Scientist: The target is a bacterial sulfurtransferase of the TusA family.

Target sequence: MSAPDRPGVTRRLDTRGSYCPRPVIDTDKAMRELAAGEVLEVLADDIGVKLDLPAWCRAHRQRLLAVEEEGRLIRVLIMKVGDSP

Starting binder sequence: DYLREFIRILAQYVDPIRAEVERLEDPEIRAAFERVARSVERYKAGEPVDEDRFMRDWSRFRRLVLERYGLSPSSARLFLLFSEIRERFMRALQ

The predicted pose of the binder on its target:
């Protein structure tokens, strides 16, 4: 809620306050609900997310657009790729 | 349930992680790891696991290793083991 919205994002998933592997489980669920071309923004404060979400993208063939940090806030942008609508 | 799958995967790495933790000779890191290991032992015994505590303990253990040792020769094998667990879990989510 306190993080500013980012243009071009279809859905925002806030995982702050949760711990590995919960953010990745929740990301997987959210991504299954998106259509090709849609963009998920994941907010996190567990540092493991910086490695977990890129690994998730590789394993699930989704496109990692950005990983950004400001203080403890981690913002990850993932685009749904159309091989599995 | 995916959290139980994560614990199942982690259970396969407890012994090699403990060996690396002992080589560090760092009592705080050993104590942090042993909190994680207790949850794994409960899982292996078929006993209930406090999932929130497990997740917090696992995250705190990894964070302490990173903060204290970074990506250094002392911690390199630990981070390789963490990476193997991550890769297997990502495949299990499919």
């Amino acid at each position: 809620m306190s993080a500013p919205d980012r243009p071009g994002v279809t859905r925002r998933l806030d995982t702050r306050g949760s711990y590995c592997p919960r953010p990745v489980i929740d990301t997987d669920k959210a991504m299954r609900e998106l259509a090709a071309g849609e963009v998920l923004e994941v907010l996190a404060d567990d540092i493991g997310v910086k490695l977990d979400l890129p690994a998730w993208c590789r394993a699930h063939r989704q496109r990692l657009l950005a990983v950004e940090e400001e203080g403890r806030l981690i913002r990850v942008l993932i685009m749904k790729v159309g091989d599995s609508p | 349930d995916y959290l139980r799958e994560f614990i199942r995967i982690l259970a396969q790495y407890v012994d090699p992680i403990r060996a690396e933790v002992e080589r560090l000779e760092d009592p705080e890191i050993r104590a942090a790891f042993e909190r994680v290991a207790r949850s794994v032992e409960r899982y292996k015994a078929g006993e209930p696991v406090d999932e929130d505590r497990f997740m917090r303990d696992w995250s705190r253990f990894r964070r302490l290793v990173l903060e204290r040792y970074g990506l250094s020769p002392s911690s390199a094998r630990l981070f390789l083991l963490f990476s193997e667990i991550r890769e297997r879990f990502m495949r299990a989510l499919q």

Colleague: Every structure and outcome here is computed, with nothing measured in a lab.

Scientist: What does R86->H do to the binder?

Colleague: The mutant is expected to be a much weaker binder. In helix 4, R86 lies against the target's L51, D52 and A55 and forms a salt bridge with D52. Histidine hydrogen-bonds to D52 and touches C20, but gives up the other two neighbours and the salt bridge. The site probably needs arginine's reach and charge.

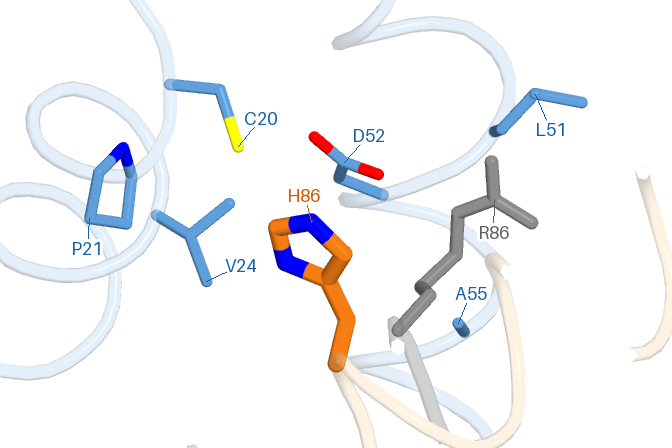
R86->H near target L51, D52 and A55, with the old side chain gray, the new one orange and target residues blue. The close-ups each come from a single predicted structure, whose polar contacts are dashed; some don't hold up in repeat predictions, and the text doesn't count them.

Scientist: And M90->L, one turn along?

Colleague: The modelled interface deteriorates. Methionine spreads across the target's V24, D52, A55 and W56, with a backbone hydrogen bond to H60. Leucine retains only A55 and W56, perhaps because its shorter, branched shape covers the patch less well.

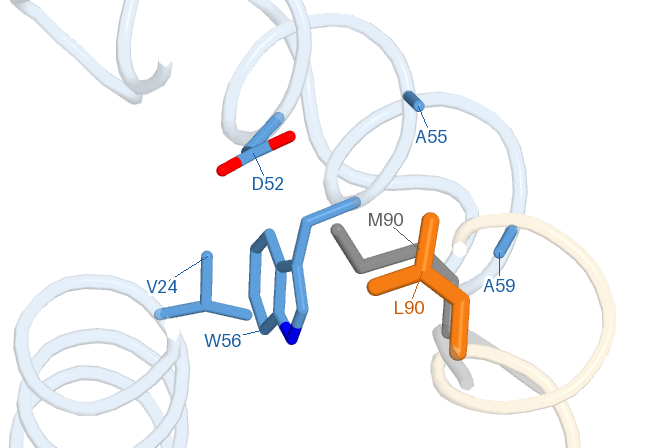
M90->L beside target V24, A55 and W56.

Scientist: What about Y2->L/R62->Q/R86->N/M90->N?

Colleague: That comes out far behind in the prediction, with no reliable placement on the target. Asparagines at 86 and 90 would plausibly sacrifice both the salt bridge and the hydrophobic packing, but the four mutations can't be judged separately.

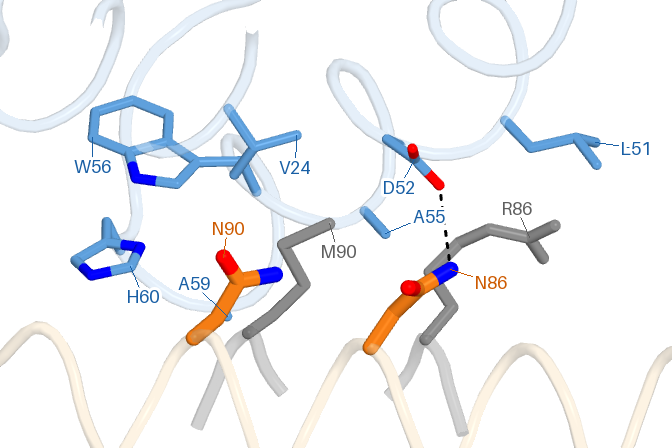
M90->N and R86->N with target V24, D52 and W56.

Scientist: How does L66->I fare, in helix 3?

Colleague: The modelled interaction gets stronger, making this the running best. Both side chains rest on the target's I47, so the contacts don't explain the gain. Isoleucine's branching may simply fit that hydrophobic neighbour more snugly.

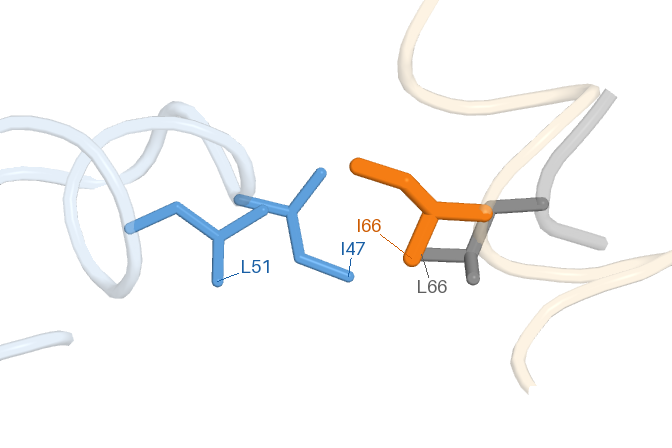
L66->I beside target I47 and L51.

Scientist: Building on that, what of L3->I/F6->H/R62->Y/R63->S?

Colleague: It is expected to reduce affinity sharply. In the running best, binder R62 also forms a salt bridge with target D52; tyrosine trades that for a hydrogen bond to D46. Serine loses R63's bond to the target's D45 backbone and only grazes I47. In helix 1, both replacements still meet target P21, but H6 leaves C20. Any of these changes could contribute.

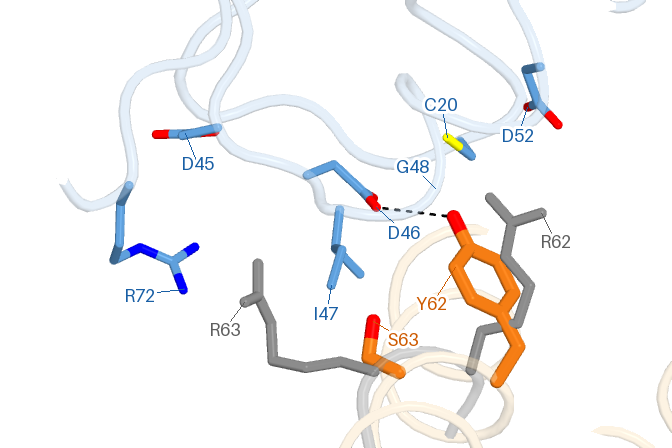
R62->Y and R63->S near target D46, I47 and D52.

Scientist: Suppose the mutations are Y2->L/E67->L/G70->H/A92->V?

Colleague: This mutant comes out ahead in the prediction, and all four carry forward into the running best. L2 keeps tyrosine's contact with target I25, while L67 settles against target I47, which glutamate only brushed. H70 and V92 make no lasting contact. Binder I66 now reaches target L51 and M90 reaches A59, though R63 loses its bond to D45. Wider hydrophobic coverage is a plausible reason, but no single mutation can take the credit.

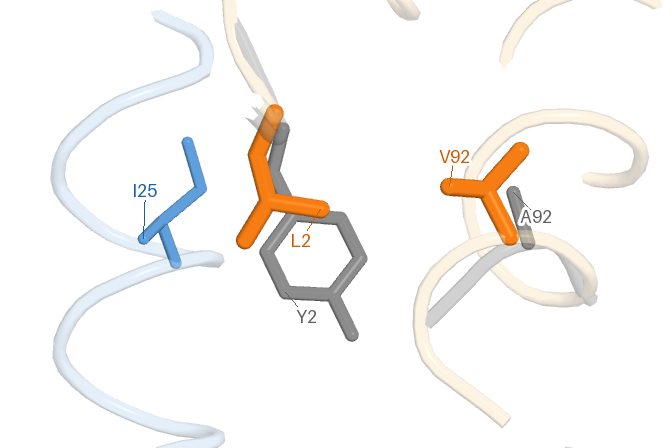
Y2->L and A92->V, with target I25.

Scientist: Where does R56->I/S59->N/F89->V/L93->E lead?

Colleague: To a much weaker modelled interaction, with the binder repositioned. S59 hydrogen-bonds to the target's D46 and the backbone of C20; asparagine bonds to the G17 and Y19 backbone instead. I56 leaves target Y19, and the smaller V89 keeps P21 but loses I25. E93 abandons D28 and R32, conceivably repelled by the aspartate.

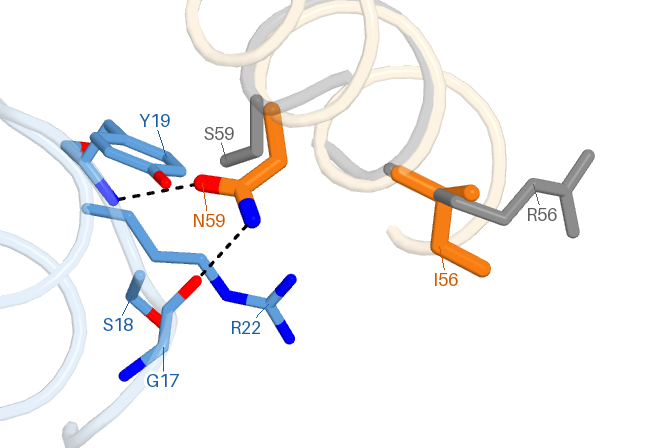
S59->N and R56->I near target G17, Y19 and R22.

Scientist: What happens with M90->F?

Colleague: The predicted binding is essentially unchanged, so methionine stays. Phenylalanine covers the target's V24, A55, W56 and A59, missing only D52. Taken with the leucine result, this suggests the patch wants a hydrophobic side chain large enough to span it.

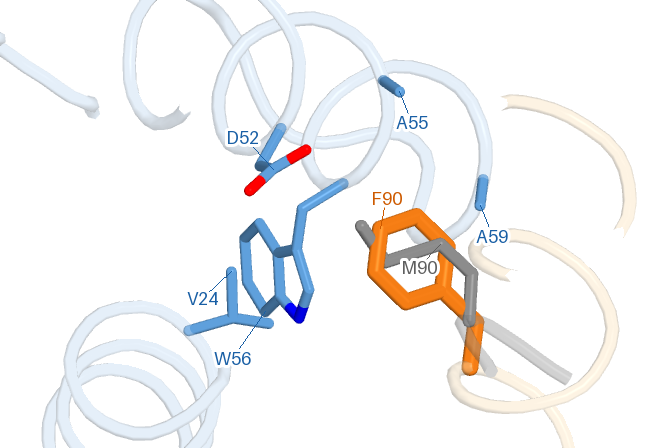
M90->F against target V24, A55, W56 and A59.

Scientist: And E5->D, in helix 1?

Colleague: The modelled interface holds about level, and the mutation isn't kept. Neither acid has a lasting contact with the target. Binder I66 slips off target L51, apparently at little cost.

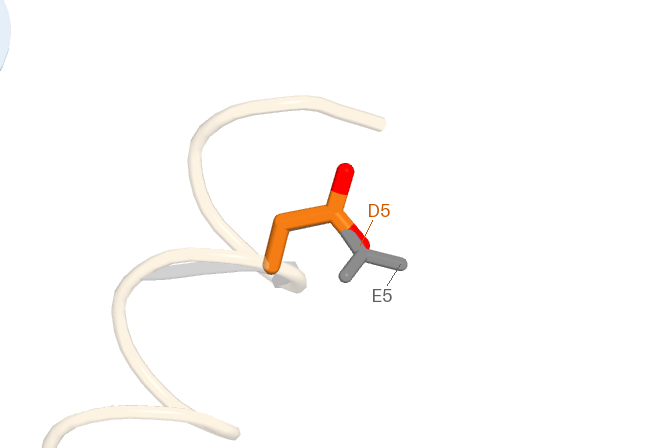
E5->D, with no target residue close enough to draw.

Scientist: How about F6->Y/R86->K/L93->I/Q94->N?

Colleague: A far weaker binder is expected. Y6 and I93 preserve the old contacts, and K86 still lies along the target's L51, D52 and A55. However, the salt bridge disappears, as does Q94's hydrogen bond to the target's A59 backbone. Binder M55 also loses target Y19 and C20. Lysine may lack the geometry that arginine offers a carboxylate, although this mutant doesn't isolate that effect.

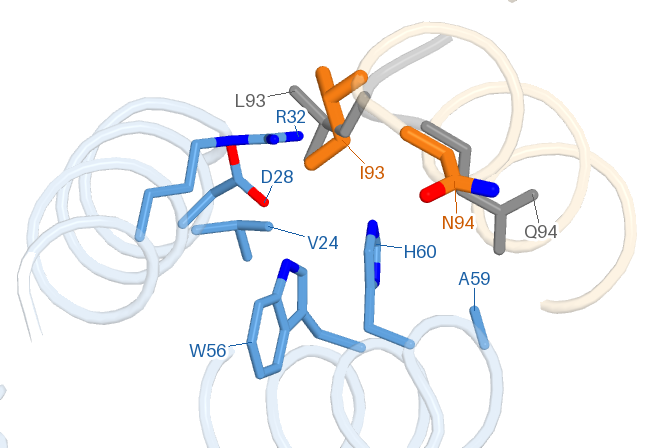
L93->I and Q94->N near target D28, R32, A59 and H60.

Scientist: What is the outcome of M55->I/R56->Q/S59->Q/F89->W?

Colleague: The modelled interface deteriorates badly, and the binder shifts. M55 covers the target's Y19, C20 and P21, whereas isoleucine ends up against R22. Q56 leaves Y19, Q59 replaces serine's hydrogen bonds with bonds to the Y19 backbone, and W89 gains C20 and V24 but loses I25. The fit around this target loop seems sensitive to side-chain shape.

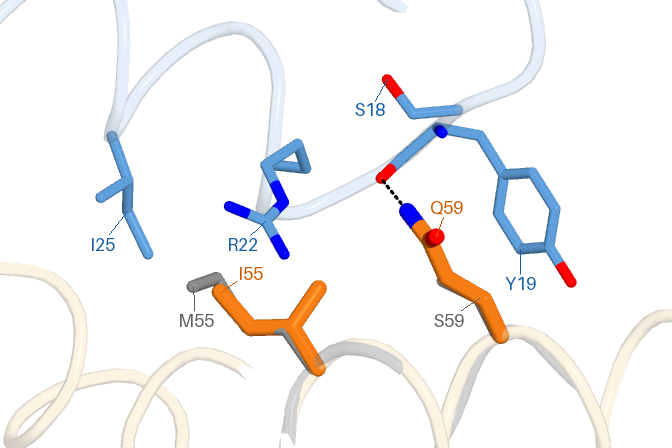
S59->Q and M55->I near target S18, Y19 and R22.

Scientist: And R56->I/S59->Y/F89->Y/Q94->E?

Colleague: It falls far behind in the prediction, and no dependable binding arrangement emerges. Tyrosine may be too bulky for serine's place between target Y19, C20 and D46. Every larger residue at binder position 59 accompanies a heavy loss, but always alongside changes at 56 and 89, so the cause stays uncertain.

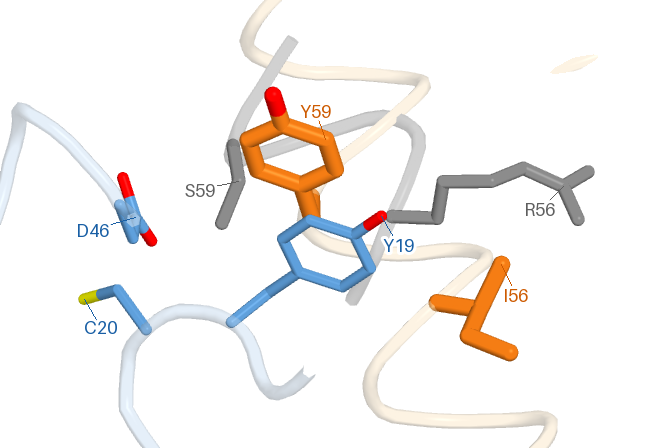
S59->Y and R56->I with target Y19, C20 and D46.

Scientist: Binder R63 sits near the target's R72. What does R63->E do?

Colleague: It is expected to reduce affinity greatly, despite removing that pairing of like charges. Arginine leans on target I47, while glutamate finds no stable partner. The binder moves, and its L3, F6 and M55 lose their contacts with the target's Y19 to P21 loop. Arginine's packing may outweigh the repulsion, or the target's acidic D45 and D46 may disfavor glutamate.

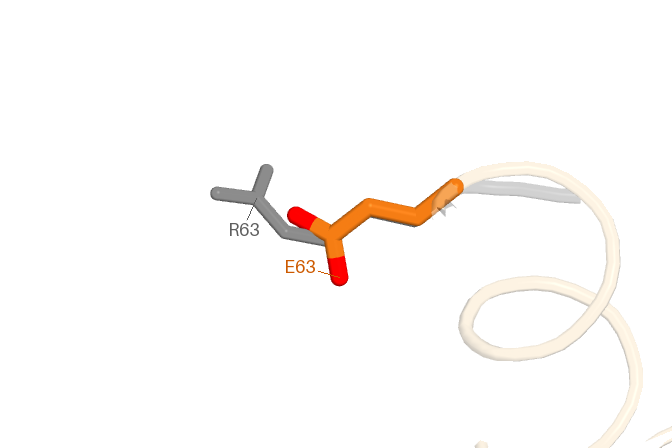
R63->E, with no target residue near enough to show.

Scientist: What about K44->R, in helix 2?

Colleague: The predicted affinity stays much the same, and lysine remains. The swap preserves the charge at a position where neither residue engages the target.

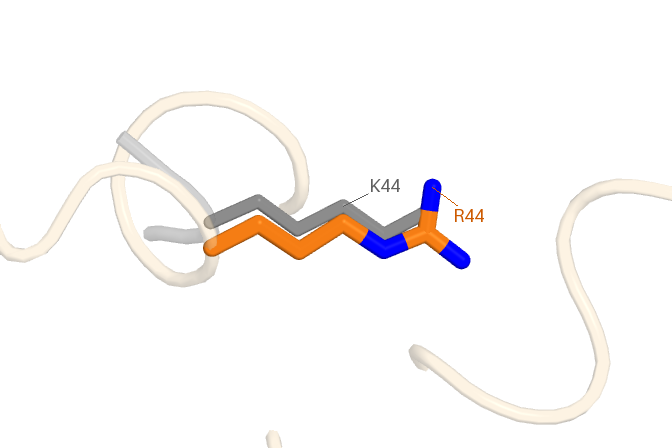
K44->R, with no target residue within drawing range.

Scientist: How does R62->Q/V65->A/S75->G/M90->L do?

Colleague: The modelled interaction gets much weaker, and the binder sits differently. Q62 meets target Y19 instead of C20, G48 and D52, forfeiting the salt bridge. L90 touches only target L51, away from methionine's patch. Positions 65 and 75 have no lasting target contact before or after. M90->L is unfavorable by itself, and the lost charge may add to the damage.

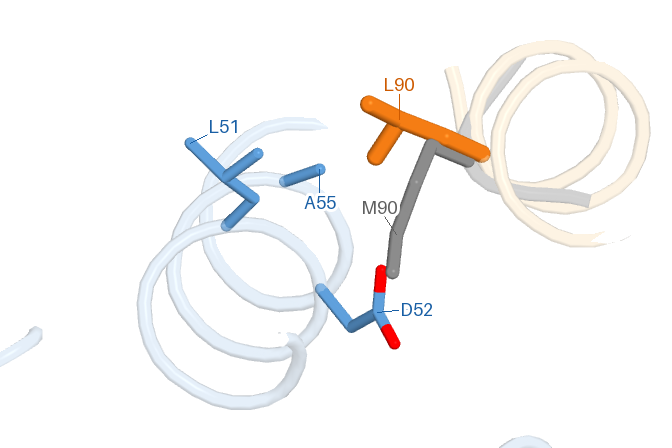
M90->L with target L51, D52 and A55.

Scientist: And V14->A?

Colleague: The prediction shows no real difference, so valine stays. This helix 1 position is off the interface with either side chain.

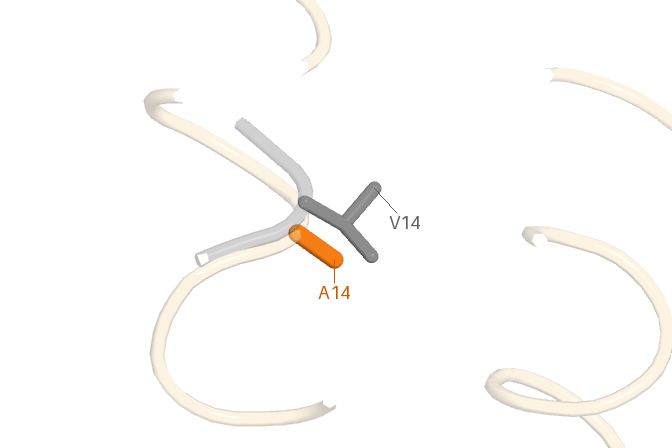
V14->A, with no target residue close enough to draw.

Scientist: What does D52->E do, at the binder's own position 52?

Colleague: It comes out about even in the prediction and isn't adopted. Lengthening this helix 3 acid creates no lasting contact with the target.

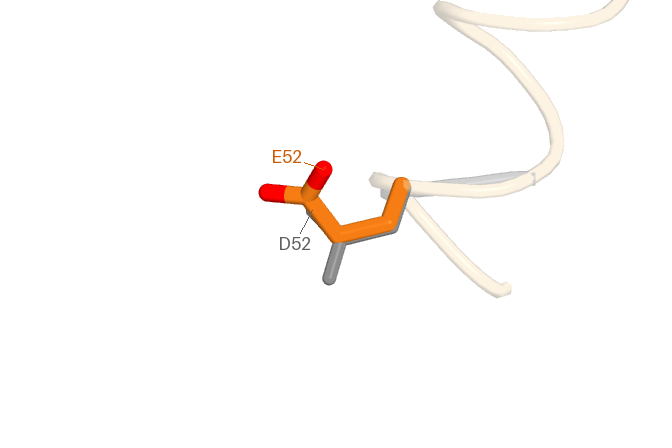
Binder D52->E, with no target residue near enough to show.

Scientist: Which design is best overall?

Colleague: The one carrying Y2->L/L66->I/E67->L/G70->H/A92->V. It is expected to be a much stronger binder than the start, and its interface is predicted with confidence.

Final sequence: DLLREFIRILAQYVDPIRAEVERLEDPEIRAAFERVARSVERYKAGEPVDEDRFMRDWSRFRRLVILRYHLSPSSARLFLLFSEIRERFMRVLQ

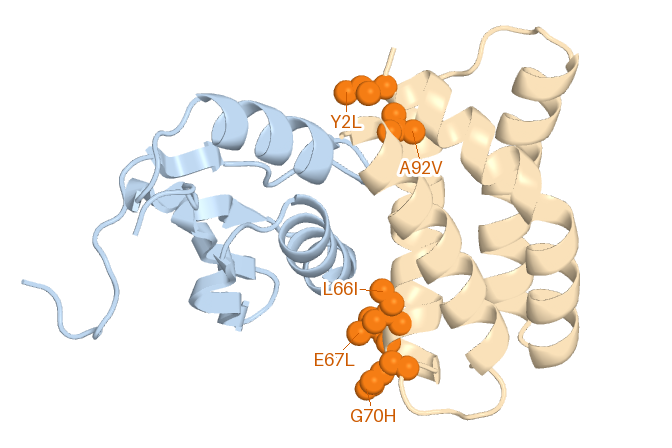
The whole final complex, with the target pale blue, the binder pale orange and side chains that differ from the start as orange spheres.

Scientist: So what does this target want from a binder?

Colleague: The predictions favor arginines at binder positions 62 and 86, both paired with target D52, with the clearest evidence at 86. They favor methionine or phenylalanine at 90, spanning target V24, A55, W56 and A59, and hydrophobic cover for target I47, with isoleucine at 66 and possibly leucine at 67. R63 is worth keeping there despite the nearby like charge.

Around the target's Y19 to P21 loop, the favored arrangement has a small hydrogen-bonding serine at 59, supported by packing from L3, F6, M55, R56, W58 and F89. L93 and Q94 hold the edge near target D28, R32 and H60. These preferences are less certain, since they rest on contacts and combined mutations.

The predictions argue against histidine at 86, leucine at 90 and glutamate at 63, and more tentatively against enlarging 59 or neutralizing 62. Conservative changes away from the interface make little predicted difference.